# Side-chain replacements in a nanobody against a DUF4754 protein

The target was a DUF4754 domain-containing protein from Enterobacterales.

Target sequence: MSTLFIEAFNALLQRYHFAVSGGFTREEQARFTLQKGLESAVVVAYSCEDTDSAVELQKHVKELIDGNAIPQPI

Starting nanobody, numbered sequentially along the chain: EVKLVESGGGLVQPGGSLRLSCAASGFTISDYSFGWYRQTPGKQRDLVADINTRGGAYYGDSVKGRFTISRDNTKNTVYLQMNSLKPEDTAVYYCAAINSRDFSKIYWGQGTQVTVSS

All structures and binding outcomes here were predicted from modeled complexes, and none was measured.

## 1. F103L

Replacing F103 in the binder's CDR3 with leucine gave a mutant that ranked lower than the starting design, the initial reference. F103 had rested against target L13, Q14, H17 and P73. With leucine, the binder could not be placed reliably, which suggested that this patch needed the broad face of an aromatic ring.

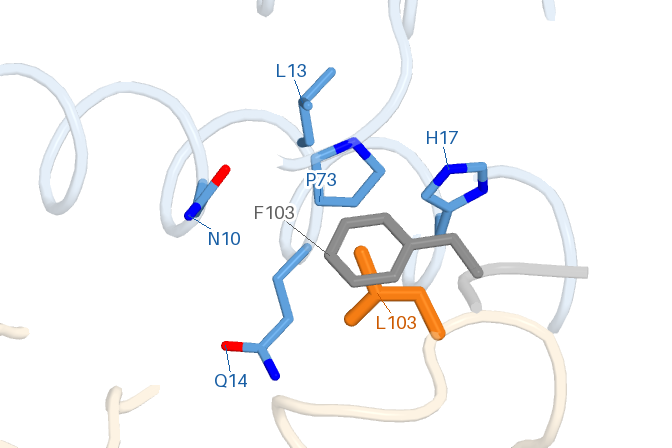
F103L, with the old side chain in gray, the new one in orange and target N10, L13, Q14, H17 and P73 in blue. The close-ups each come from a single predicted structure, whose polar contacts are dashed; the text follows the consensus of the predictions, so the two can differ.

## 2. I106L

The CDR3 mutant I106L was expected to be a weaker binder than the reference and was dropped. I106 had lain against H17, F18 and S21 on a target helix, whereas the mutant had no dependable binding geometry. Because leucine and isoleucine are the same size, the likely problem was shape: leucine branches farther from the backbone.

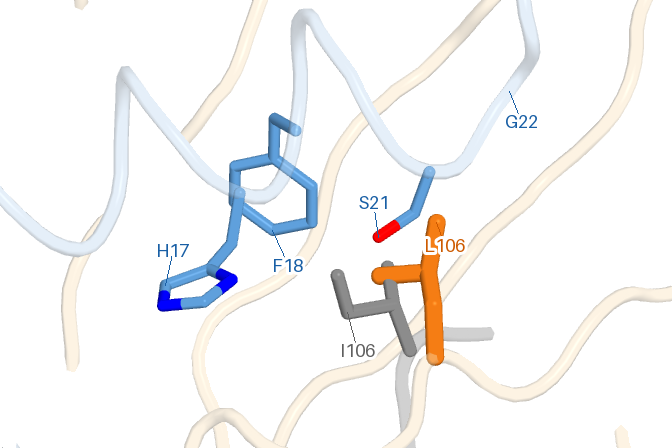
I106L beside target H17, F18, S21 and G22.

## 3. F103Q

Glutamine in place of CDR3 residue F103 made the nanobody less likely to bind, by the model, and the reference stood. The predicted complex was too uncertain to assign contacts. A flexible, polar amide was probably a poor substitute for the ring that had covered target L13, Q14, H17 and P73.

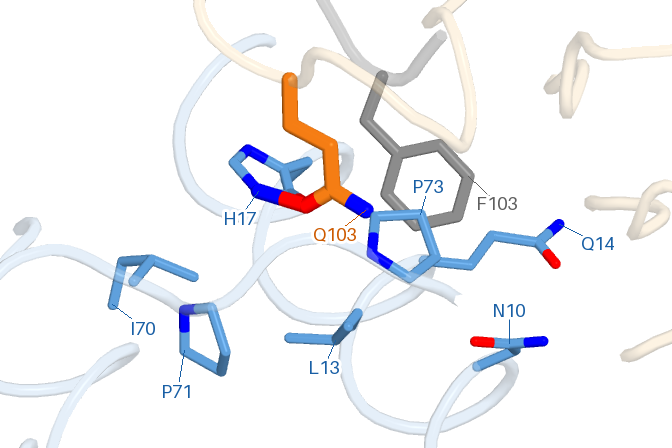
F103Q among target residues including L13, Q14, H17 and P73.

## 4. A97V

The replacement A97V, also in CDR3, ranked below the reference and was not kept. A97 had only grazed target F18, yet the valine mutant lacked a convincing placement on the target. So marginal a contact did not explain the result, although the added bulk might have disturbed the base of the loop.

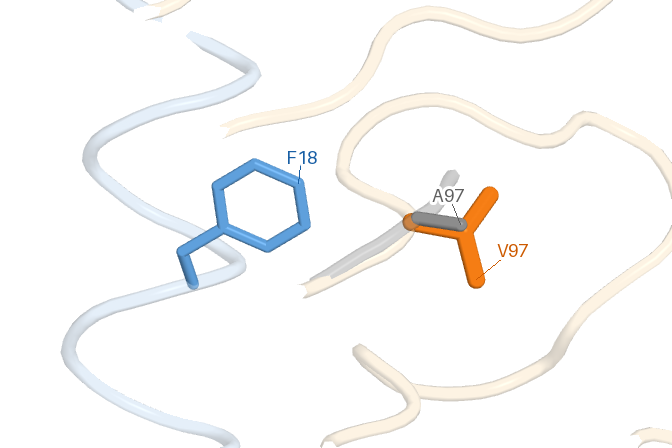
A97V near target F18, with the mutant laid onto the earlier design's pose.

## 5. S100M

With S100M in CDR3, predicted binding was weaker, and the starting design remained the reference. The serine had made only glancing contact with target P73. The model did not settle on an arrangement for the mutant, leaving it unclear why the longer, more hydrophobic methionine was disfavored.

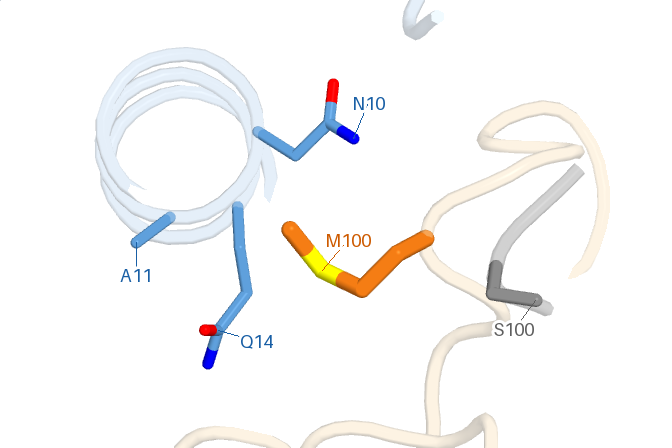
S100M with target N10, A11 and Q14.

## 6. I106V

Shortening CDR3 residue I106 to valine produced a mutant that ranked far higher and became the reference. V106 retained the contacts with target H17, F18 and S21. Elsewhere, binder Q44 came to rest on target F24, and the backbone of binder F103 gained a hydrogen bond to target H17.

Valine keeps the branch near the backbone that leucine lacks, but is one carbon smaller than isoleucine. That compact shape may have let CDR3 sit closer to the helix.

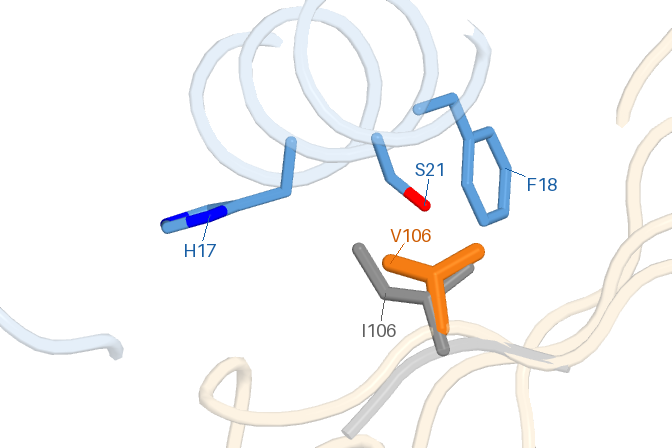
I106V against target H17, F18 and S21.

## 7. Y58W

The CDR2 replacement Y58W was expected to give a much weaker binder than the new reference, so tyrosine stayed. Either ring lay against target R15, and the differences appeared elsewhere. Binder Y37, Q44 and R45 all lost their packing against target F24. In exchange, binder S33 and W108 gained packing against target Q14 and S21, respectively, and binder Q44 hydrogen-bonded to target T25. The larger ring may have shifted the whole nanobody, at a cost around F24 that the new contacts could not repay.

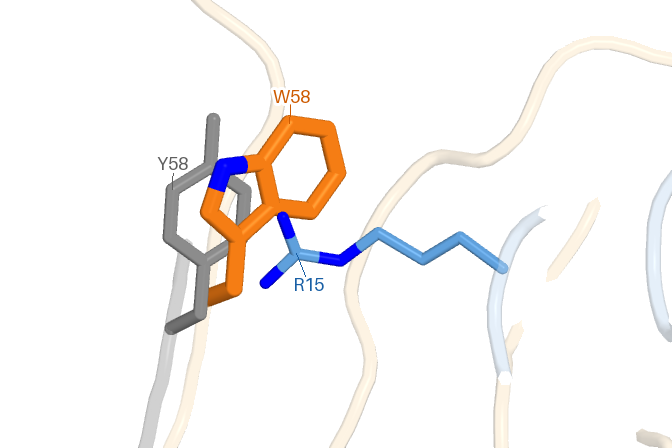
Y58W next to target R15.

## 8. F103Y

By the model, F103Y in CDR3 made binding more likely, and it joined I106V in the reference. Tyrosine preserved the ring's contacts with target L13, Q14, H17 and P73, along with the hydrogen bond from its backbone to H17. It added hydrogen bonds to target Q14 and the backbone of target N10. Unlike glutamine, tyrosine supplied a polar group without giving up the ring, which plausibly accounted for the gain.

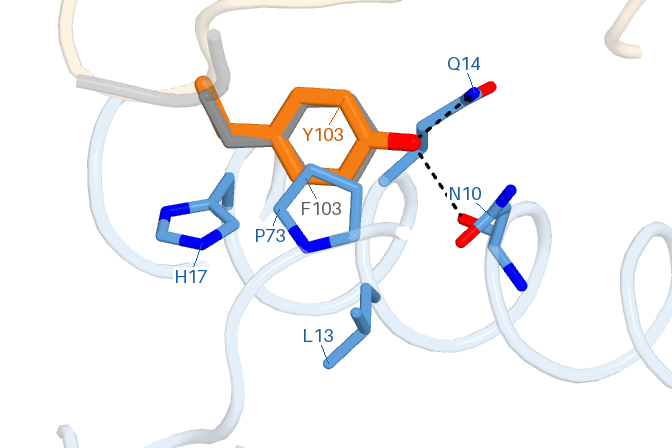
F103Y with target N10, L13, Q14, H17 and P73.

## 9. Y58E

Glutamate in place of CDR2 residue Y58 ranked lower, leaving the reference unchanged. E58 formed a salt bridge with target R15, against which the tyrosine had packed. Charged groups must shed water to pair, and this bridge was apparently worth less than a suitably sized ring lying along the arginine.

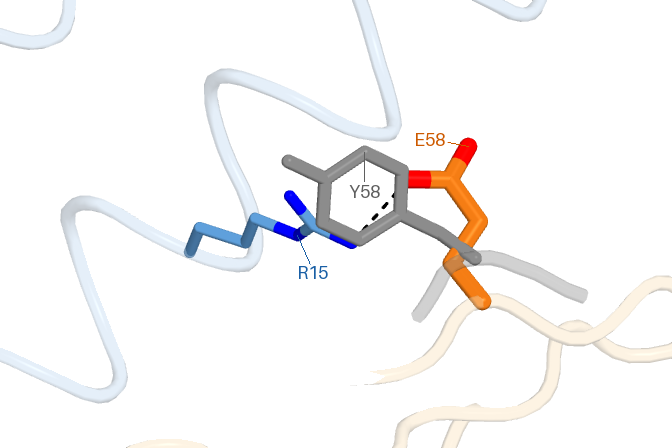
Y58E alongside target R15.

## 10. S33Y

The CDR1 mutant S33Y was predicted to bind more weakly than the reference and was set aside. Serine had hydrogen-bonded to target Q14, whereas tyrosine merely leaned on it. Binder Y103 also lost its hydrogen bond to Q14, and binder L47 lost contact with target R15. The bulky ring seemed to disrupt a polar region without supplying a bond of its own.

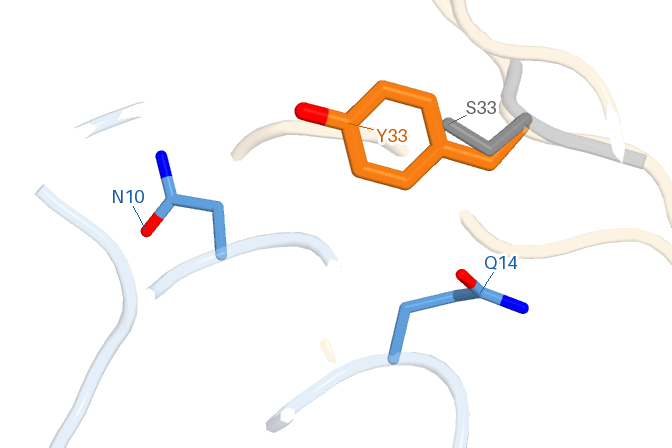
S33Y near target N10 and Q14.

## 11. G35I

Replacing G35 in CDR1 with isoleucine lowered the ranking, so glycine was retained. Glycine had scarcely reached target F18, and isoleucine packed directly against it. However, binder Y37 lost its own contact with F18, and binder V106 came away from target H17. Filling the apparent gap probably displaced neighbors that already fitted well.

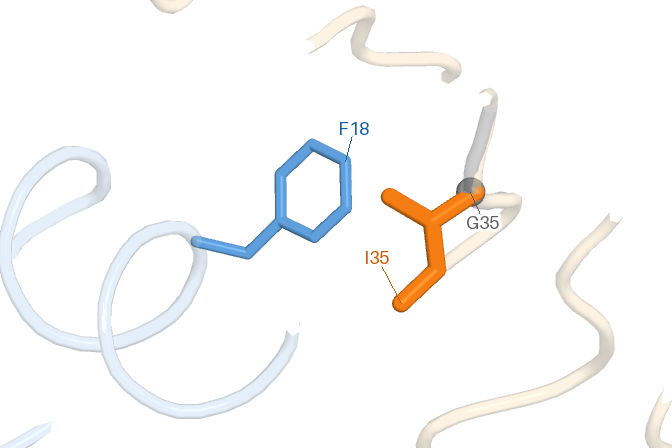
G35I beside target F18.

## 12. R54Q

The CDR2 mutant R54Q ranked about level with the reference and was not carried forward. R54 had packed against target E7 and formed a salt bridge with it, while glutamine made no lasting contact with the target. This suggested that the bridge contributed little overall, perhaps because restraining a flexible arginine offset the attraction.

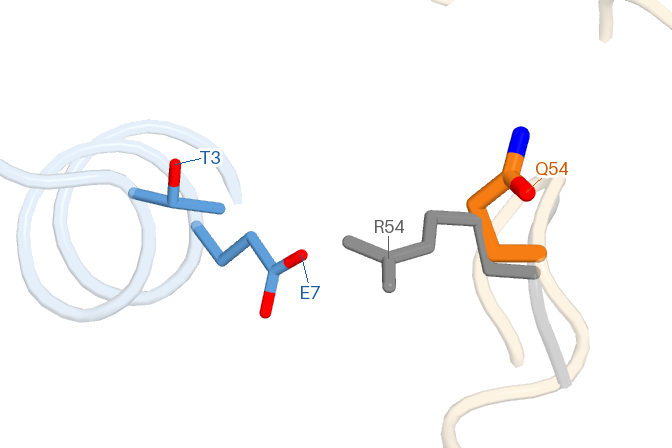
R54Q with target T3 and E7.

## 13. D50W

The model rated the CDR2 mutant D50W far less likely to bind, and the reference kept its aspartate. D50 had formed a salt bridge with target R15, but no trustworthy complex emerged with tryptophan. The replacement removed a complementary charge and added considerable bulk, and either change could have been responsible.

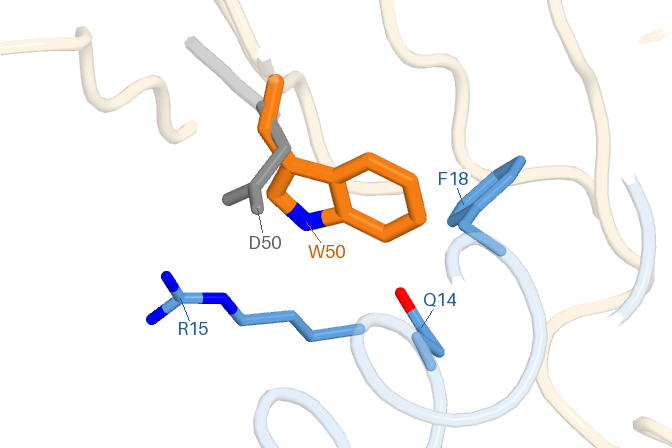
D50W near target Q14, R15 and F18.

## 14. S33Q

S33Q in CDR1 ranked far below the reference and was discarded. Glutamine could in principle have replaced serine's hydrogen bond to target Q14, but the binder's position became uncertain. Hydrogen-bonding ability alone thus appeared insufficient here, perhaps because the longer side chain put its amide in an unsuitable place.

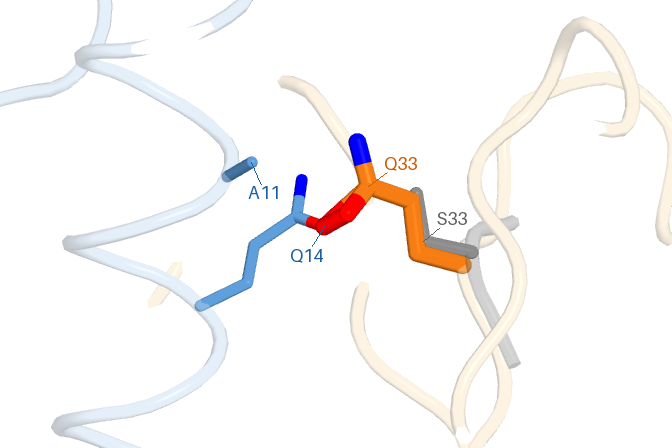
S33Q beside target A11 and Q14.

## 15. S33R

S33R in CDR1 was expected to make a much stronger binder, and this mutant became the reference. Arginine kept a hydrogen bond to target Q14, lay along target N10 and formed a salt bridge with target E7. Its combination of reach and positive charge, absent from serine, tyrosine and glutamine, was the likely advantage.

The surrounding contacts also rearranged. Binder D50 gained packing and a hydrogen bond with target Q14, and binder N52 hydrogen-bonded to target E7. Meanwhile, binder R54 lost its bridge to E7, and target Q14 lost its packing with binder I98 and its hydrogen bond with binder Y103. The new network apparently outweighed those losses.

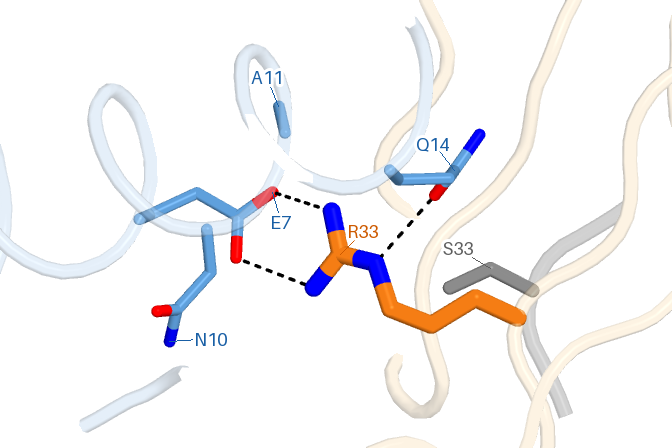
S33R with target E7, N10, A11 and Q14.

## 16. Y103L

Exchanging CDR3 residue Y103 for leucine gave a mutant that ranked far lower, and the reference held. Leucine still touched target L13, H17 and P73, but lost the packing against Q14 and the hydrogen bonds to N10 and H17. Binder R33 and L47 also lost their packing against target N10 and R15, respectively, and binder D50 lost its hydrogen bond to target Q14. As with F103L, hydrophobicity alone seemed unable to replace the ring.

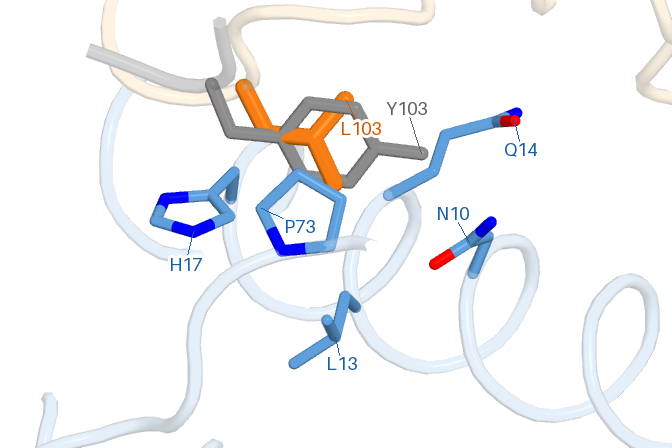
Y103L among target N10, L13, Q14, H17 and P73.

## The final design and what the predictions favored

The best design overall carried S33R, F103Y and I106V, ranked far higher than the start and had a confidently predicted interface.

Final sequence: EVKLVESGGGLVQPGGSLRLSCAASGFTISDYRFGWYRQTPGKQRDLVADINTRGGAYYGDSVKGRFTISRDNTKNTVYLQMNSLKPEDTAVYYCAAINSRDYSKVYWGQGTQVTVSS

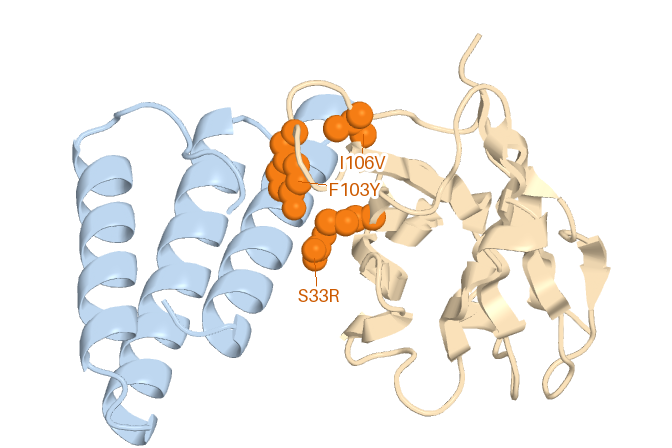
The final complex, with the target in pale blue, the binder in pale orange and the side chains changed by S33R, F103Y and I106V as orange spheres.

Along the polar stretch of the target helix, the predictions favored well-placed charges and hydrogen bonds. Arginine at binder position 33 spanned target E7, N10 and Q14, supported at E7 by binder N52, while aspartate at position 50 engaged target Q14 and R15. Binder L47 and Y58 packed against R15, and the charge at position 54 appeared dispensable.

In CDR3, the predictions favored an aromatic ring at position 103, preferably tyrosine, to cover target L13, Q14, H17 and P73 and bond to the backbone of N10. Position 106 was best served by compact valine against target H17, F18 and S21. Binder Y37, A96, I98 and W108 also surrounded F18, while framework Q44 and R45 met target F24.

The predictions disfavored removing the ring at binder position 103, leucine at 106, tyrosine or glutamine at 33, and tryptophan or glutamate at 58, as well as the bulkier residues tried at 35, 50, 97 and 100. The favored replacements all kept the contacts of the residue they replaced while allowing new ones to form.